The target is a Bet v I/major latex protein domain-containing protein from the spikemoss Selaginella moellendorffii. Its binding site consists mostly of loops, bordered by strand residues and part of a helix.

Target sequence: MVAGSVATELQIKVPLERVWKAIKDSNNMFPKALPDAFTSVQTVEGDGKVGSVRLVHFGPGTYAKEKLESLDESNHSVVLSTIEGGPIGSLFSSQTATISLKPVEDSGTKVTWSIAYDSLVEDPPLDRMKGNAEKIMRGVEAYLLSNKDYTE

Starting minibinder, 65 residues: SVEELFNIMADIIRKNDLSDSEIRAMLREFRRAVEEARERGEDSEELDKIEQKFIQFMYFYLRFP

The binder's third helix supplies most of the starting interface. Its Gln52 and Gln56 hydrogen-bond to the backbone of target Gly61 and Tyr63, and its aromatic residues Phe57, Tyr59, Phe60 and Tyr61 lie against the site, followed by Arg63 and Phe64 in the tail. From the first helix, Arg14 forms a salt bridge with target Asp123.

All structures and outcomes here are computed predictions, not measurements. Each mutant is made from, and compared with, the parent sequence, meaning the best design up to that point.

If the binder is given Y61V, it will likely bind the target worse. Binder Tyr61 rests against target Pro125 and Arg128, and its backbone hydrogen-bonds to that arginine. The mutant cannot be placed reliably on the target, but a short, branched valine plausibly lacks the reach of the ring.

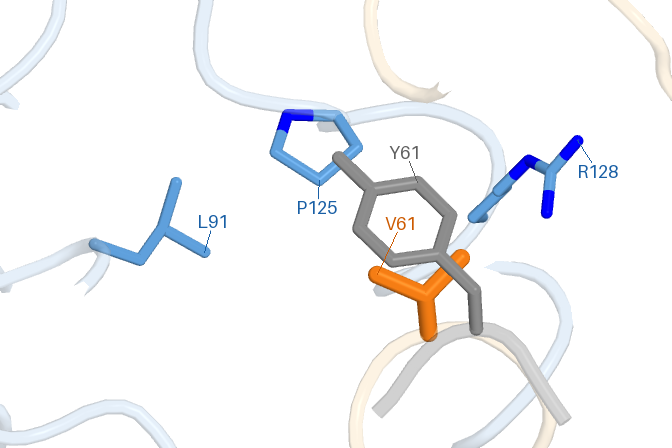
Y61V beside target Leu91, Pro125 and Arg128, with the old side chain in gray, the new one in orange and target residues in blue. Throughout, dashed lines are the polar contacts of just the one model drawn; the text goes by what most predictions agree on, which may be fewer bonds.

Here is what Y59H does to this binder: it raises predicted affinity. Tyrosine at this third-helix position touches only target Thr62, whereas histidine hydrogen-bonds to Thr62 and also meets target Phe58, Gly86 and Pro87. The smaller, polar ring may fit better beside the threonine hydroxyl, although contacts elsewhere shift too. Y59H is carried forward.

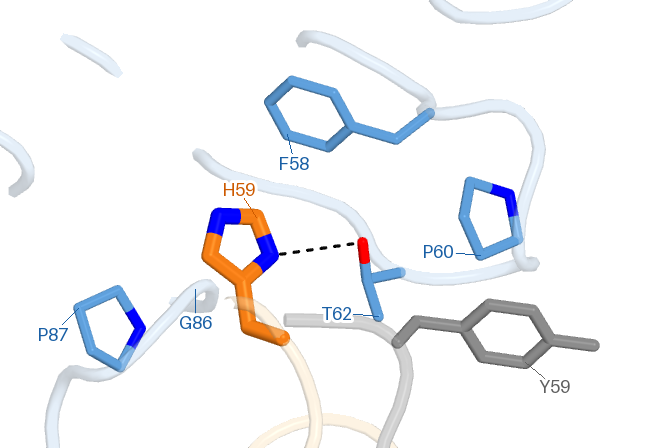
Y59H among target Phe58, Pro60, Thr62, Gly86 and Pro87.

With F60I, the binder is predicted to hold the target about as firmly. Isoleucine keeps the ring's contacts with target Pro87 and Pro125, trades target Met129 for Leu91, and adds a backbone hydrogen bond to target Asn132. Binder His59 meanwhile loses its hydrogen bond, so gains and losses may cancel. The parent sequence keeps Phe60.

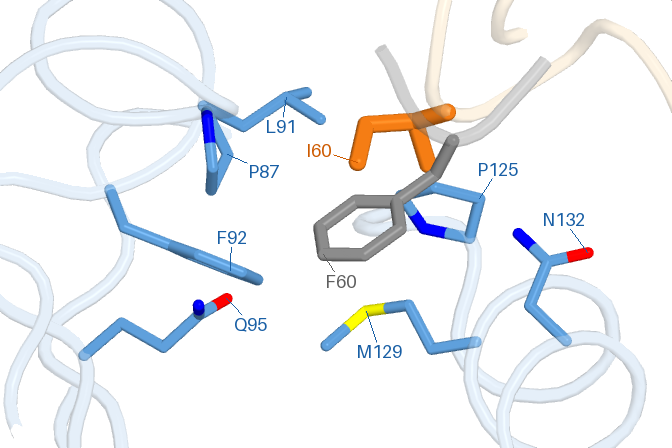
F60I with nearby target residues, including Pro87, Leu91, Pro125, Met129 and Asn132.

Given K53I, the binder will likely bind the target far better. Lys53, on the third helix, has no lasting contact, while isoleucine settles against target Gly89 and Ser90. Binder Phe6 also reaches Ser90, and binder Phe60 regains target Leu91, though a few other contacts lapse. A compact, uncharged side chain probably covers this loop better than a flexible lysine. K53I joins the parent sequence.

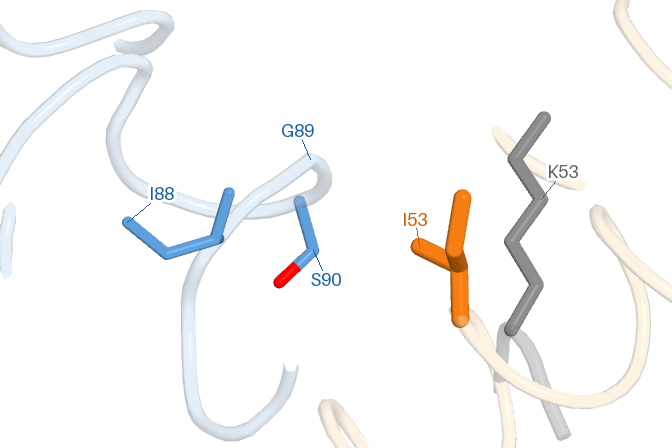
K53I next to target Ile88, Gly89 and Ser90.

The replacement Y61F sharply lowers predicted affinity. Phenylalanine lies against target Pro125 and Arg128 just as tyrosine does, so the contacts do not explain the drop. The only chemical difference is the hydroxyl, which suggests that a ring alone is not enough here.

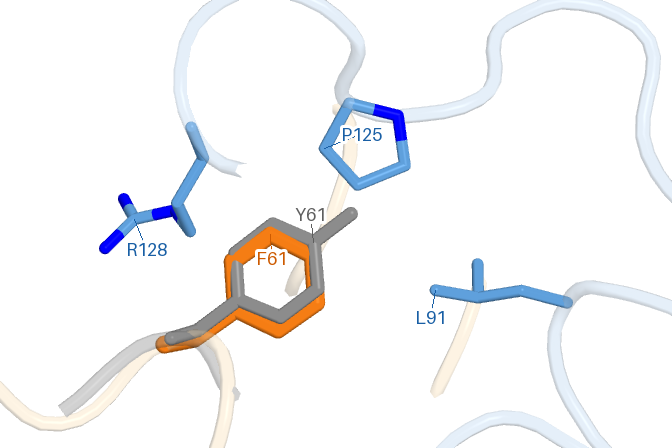
Y61F beside target Leu91, Pro125 and Arg128.

With D17Y, the binder is expected to hold the target far less firmly. Asp17 sits in a binder loop and only grazes target Arg128, and the mutant has no dependable bound arrangement. The aspartate may offer a favorable charge near the arginine or help shape its own loop, and a bulky, neutral ring could upset either role.

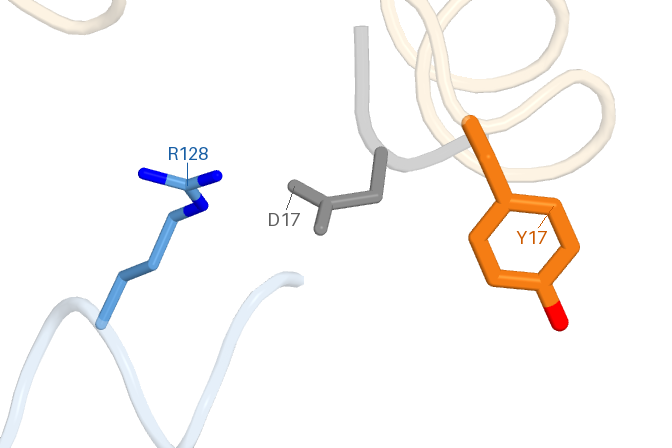
D17Y, laid onto the pose of the parent sequence, near target Arg128.

If the binder receives H59E and Y61I together, it will likely bind far worse. In the parent sequence, His59 touches target Thr62 and Tyr61 covers target Pro125 and Arg128; where the new side chains would sit is uncertain. Two contacting rings disappear at once, so the loss cannot be assigned to either replacement.

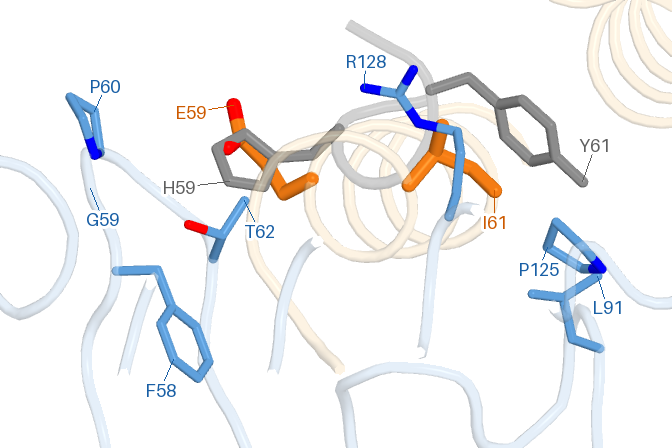
H59E and Y61I with target residues including Phe58, Thr62, Pro125 and Arg128.

On its own, Y61T greatly lowers modelled affinity. No convincing complex emerges to show what replaces the tyrosine's packing against target Pro125 and Arg128. Threonine has a hydroxyl, but on a short, branched side chain less suited to a helix. Position 61 appears to need the ring and the hydroxyl together.

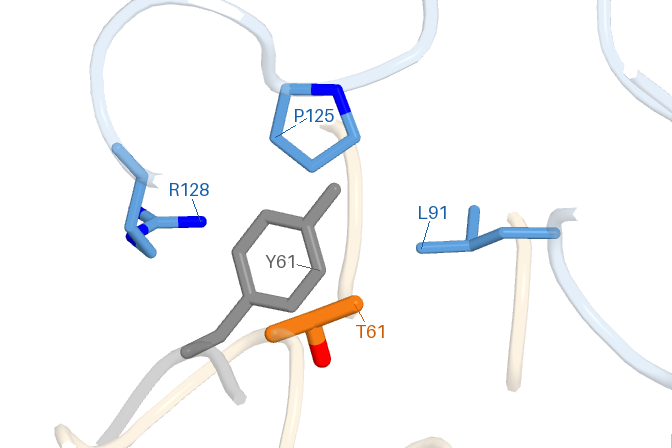
Y61T near target Leu91, Pro125 and Arg128.

With I53T and Q56N, the binder is predicted to hold the target more firmly. Threonine preserves the contacts with target Gly89 and Ser90. Asparagine touches less of the target than glutamine but keeps the hydrogen bond to the backbone of target Tyr63, and binder Phe60 gains target Gly86. The shorter amide may let the helix sit closer, though neither replacement is tested alone. Both are carried forward.

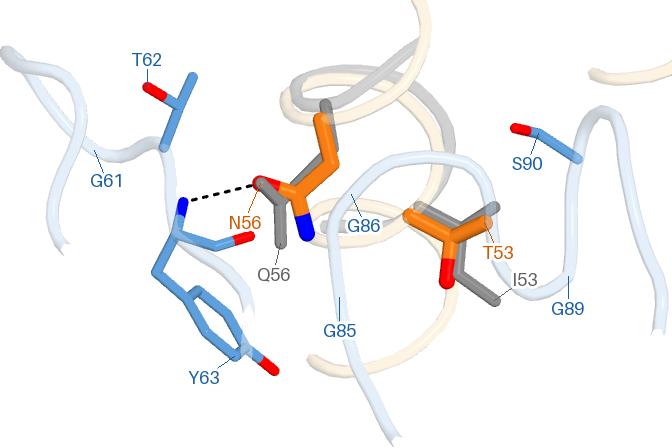
I53T and Q56N with target residues including Tyr63, Gly86, Gly89 and Ser90.

A binder given R14S and I55M will likely bind the target far worse. Binder Arg14 lies along target Val121 and pairs with target Asp123, while Ile55 on the third helix just brushes target Gly61 and Thr62. The mutant's placement is unresolved. Serine cannot form the salt bridge, but the methionine may contribute to the loss as well.

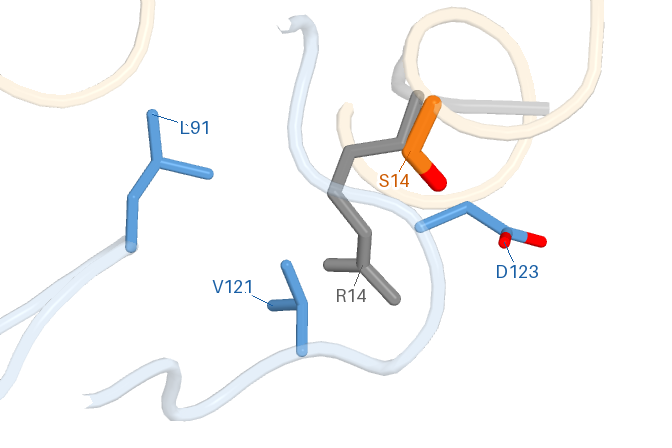
R14S near target Leu91, Val121 and Asp123.

Together, R14V and R31E cut predicted affinity steeply. Valine still touches target Val121 but gives up the salt bridge to target Asp123, and binder Thr53 slips off target Ser90. Position 31, on the binder's second helix, makes no stable contact in either form. The missing charge pair is the more visible explanation, although an indirect effect of R31E remains possible.

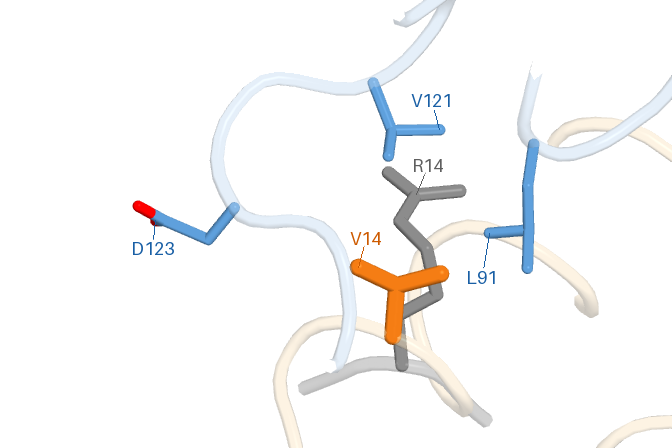
R14V beside target Leu91, Val121 and Asp123.

With T53S and Y61A, the binder's predicted hold on the target is much weaker. In the parent sequence, Thr53 meets target Gly89 and Ser90, and Tyr61 meets target Pro125. Both side chains shrink, and the mutant finds no well-defined position. This agrees with the other replacements of Tyr61, though the serine's share is unknown.

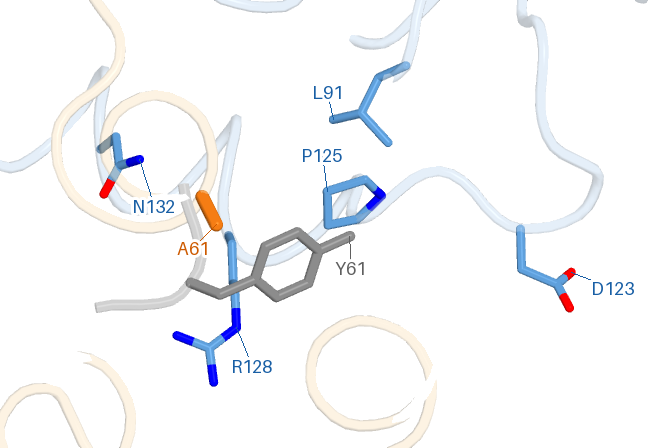
Y61A with target residues including Leu91, Pro125 and Arg128.

If N56E and F60L are introduced, the binder will likely bind far worse. Binder Asn56 hydrogen-bonds to the backbone of target Tyr63, and binder Phe60 covers target Gly86, Pro87 and Leu91. The mutant yields no trustworthy complex. Glutamate brings a charge and lacks the amide's donor group, while leucine offers less surface than a ring, so either could be responsible.

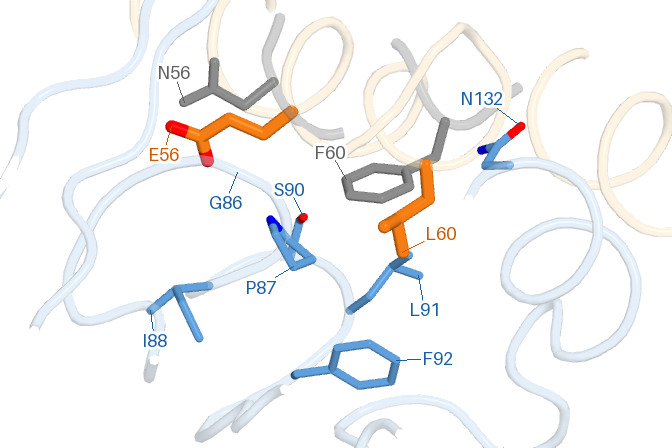
N56E and F60L with target residues including Gly86, Pro87, Ser90 and Leu91.

The effect of F64G is a large fall in computed affinity. Neither Phe64 in the tail of the parent sequence nor the glycine holds a persistent target contact, so direct packing does not account for it. Elsewhere, binder Arg14 loses target Val121, while binder Asn7 picks up target Val121 and Glu122. Glycine may loosen the end of the third helix, but that is conjecture.

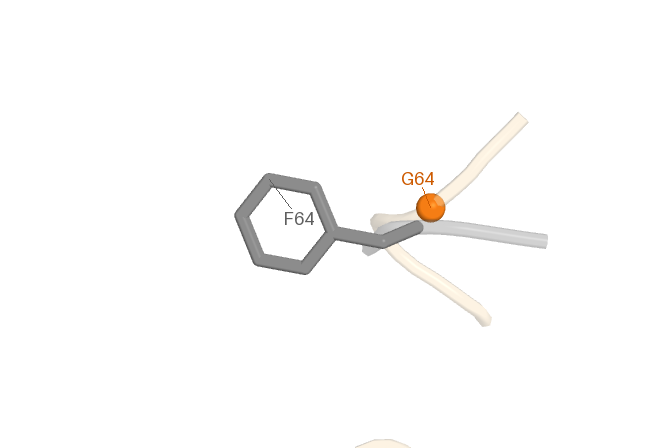
F64G, with no target residue close enough to be drawn.

With F57L, the binder is expected to hold the target less firmly. Leucine on the third helix touches target Ser90 and Leu91, as phenylalanine does. However, binder Phe60 leaves target Gly86 and Pro87 for Pro125 and Arg128. The larger ring at 57 may help keep that neighbor seated. The parent sequence retains Phe57.

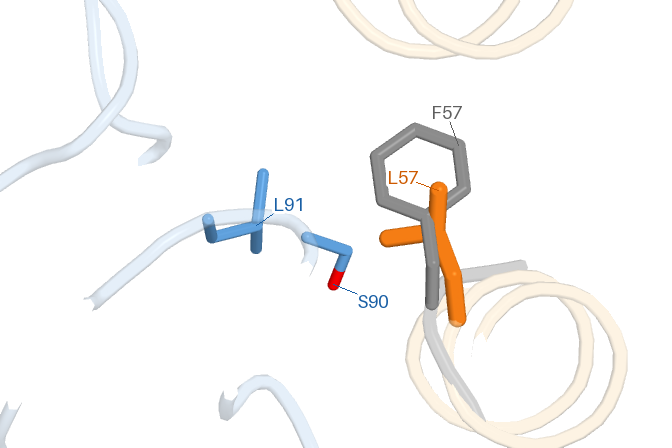
F57L next to target Ser90 and Leu91.

Given R14V and H59Y, the binder will likely bind the target far worse. Tyrosine keeps histidine's contacts with target Phe58 and Thr62 and adds a hydrogen bond to the Phe58 backbone. Valine, however, only skims target Val121 and Asp123, and the salt bridge is gone. That loss probably matters, but this mutant also undoes the earlier favorable Y59H.

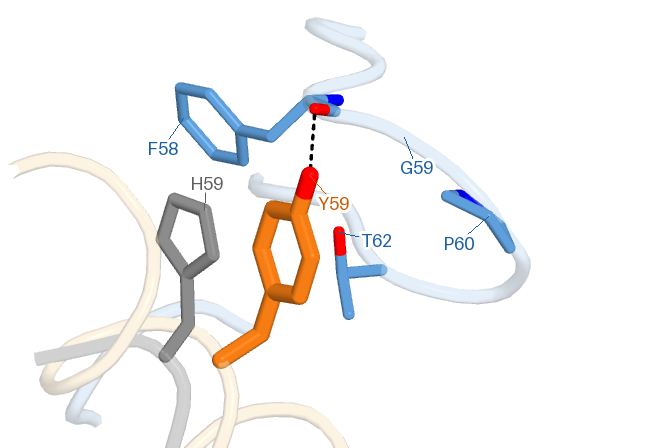
H59Y beside target Phe58, Gly59, Pro60 and Thr62.

Here is what K15R does: it lowers predicted affinity. Lys15, on the binder's first helix, forms a salt bridge with target Glu122, whereas arginine makes only glancing contact with target Asp123. Since the charge is unchanged, its exact placement seems to count.

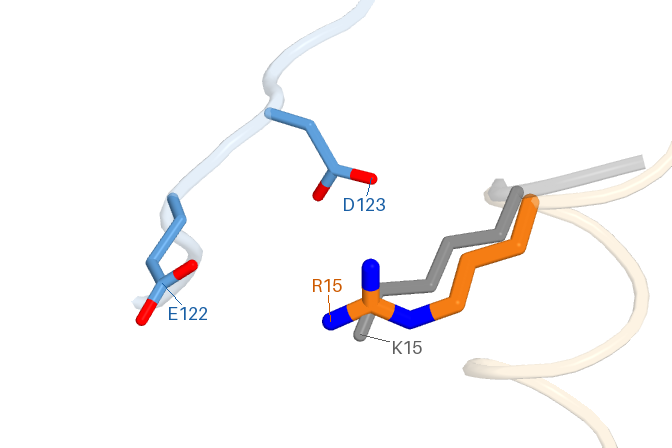
K15R near target Glu122 and Asp123.

With Q52S and T53I, the binder is predicted to hold the target more firmly. Serine gives up glutamine's hydrogen bond to the backbone of target Gly61 and scarcely reaches target Tyr63. Isoleucine, like threonine, covers target Gly89 and Ser90. Binder Ile55 now rests on target Gly61, and binder Phe60 reaches target Met129. Better packing may outweigh the lost bond, though the credit belongs to the pair. Both enter the parent sequence.

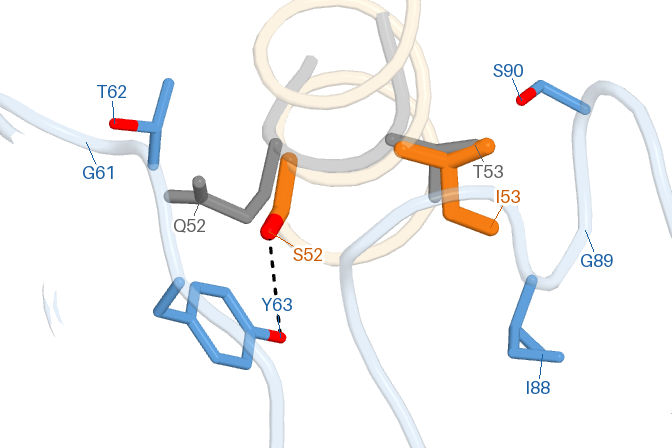
Q52S and T53I with target residues including Gly61, Tyr63, Gly89 and Ser90.

If the binder is given I55A, it will likely bind the target far worse. Isoleucine sits against target Gly61, while alanine hardly reaches either that residue or target Thr62. Binder Phe60 again moves from target Gly86 and Pro87 to Pro125 and Arg128. Bulk at position 55 plausibly braces the helix against the exposed glycine backbone.

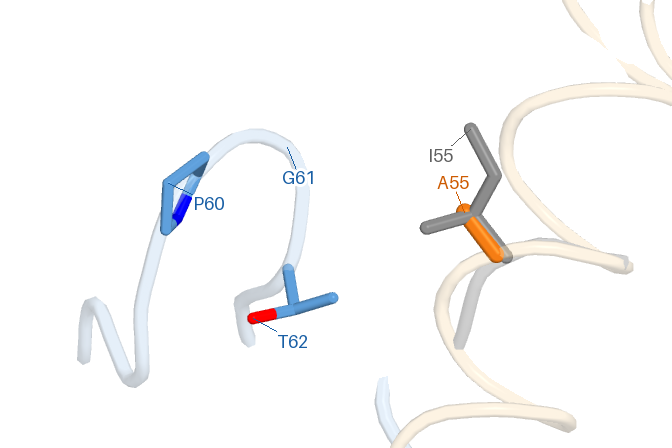
I55A next to target Pro60, Gly61 and Thr62.

The best design overall carries Q52S, K53I, Q56N and Y59H. It is predicted to bind far better than the starting binder, and its interface is modelled with confidence.

Final sequence: SVEELFNIMADIIRKNDLSDSEIRAMLREFRRAVEEARERGEDSEELDKIESIFINFMHFYLRFP

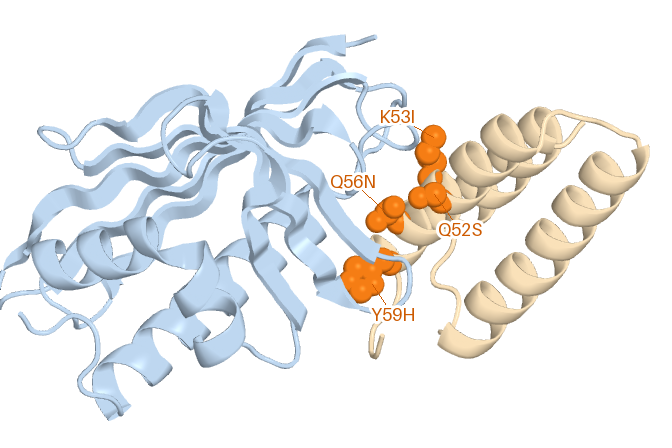
The whole final complex, with the target in pale blue, the binder in pale orange and the side chains that differ from the start as orange spheres.

Against this target, the predictions favor a helix that lays hydrophobic side chains over glycine- and proline-containing loops. Binder Ile53 covers target Gly89 and Ser90, binder Ile55 covers target Gly61, and binder Phe57 covers target Ser90 and Leu91. Binder Phe60 spans target Gly86, Pro87, Leu91 and Met129, although isoleucine does about as well in an earlier parent sequence. Binder position 61, against target Pro125 and Arg128, prefers tyrosine to every alternative tried, even phenylalanine.

Among polar binder residues, the predictions favor histidine at 59 beside target Thr62, an amide at 56 for the backbone of target Tyr63, and a small serine at 52 when paired with Ile53. On the first helix, they favor Arg14 facing target Asp123, though it is only ever replaced alongside another residue, and lysine over arginine at 15. They argue against shrinking binder positions 55, 57 or 61, giving up the salt bridges, and assuming that residues with little direct contact, such as binder Asp17 and Phe64, are free to change.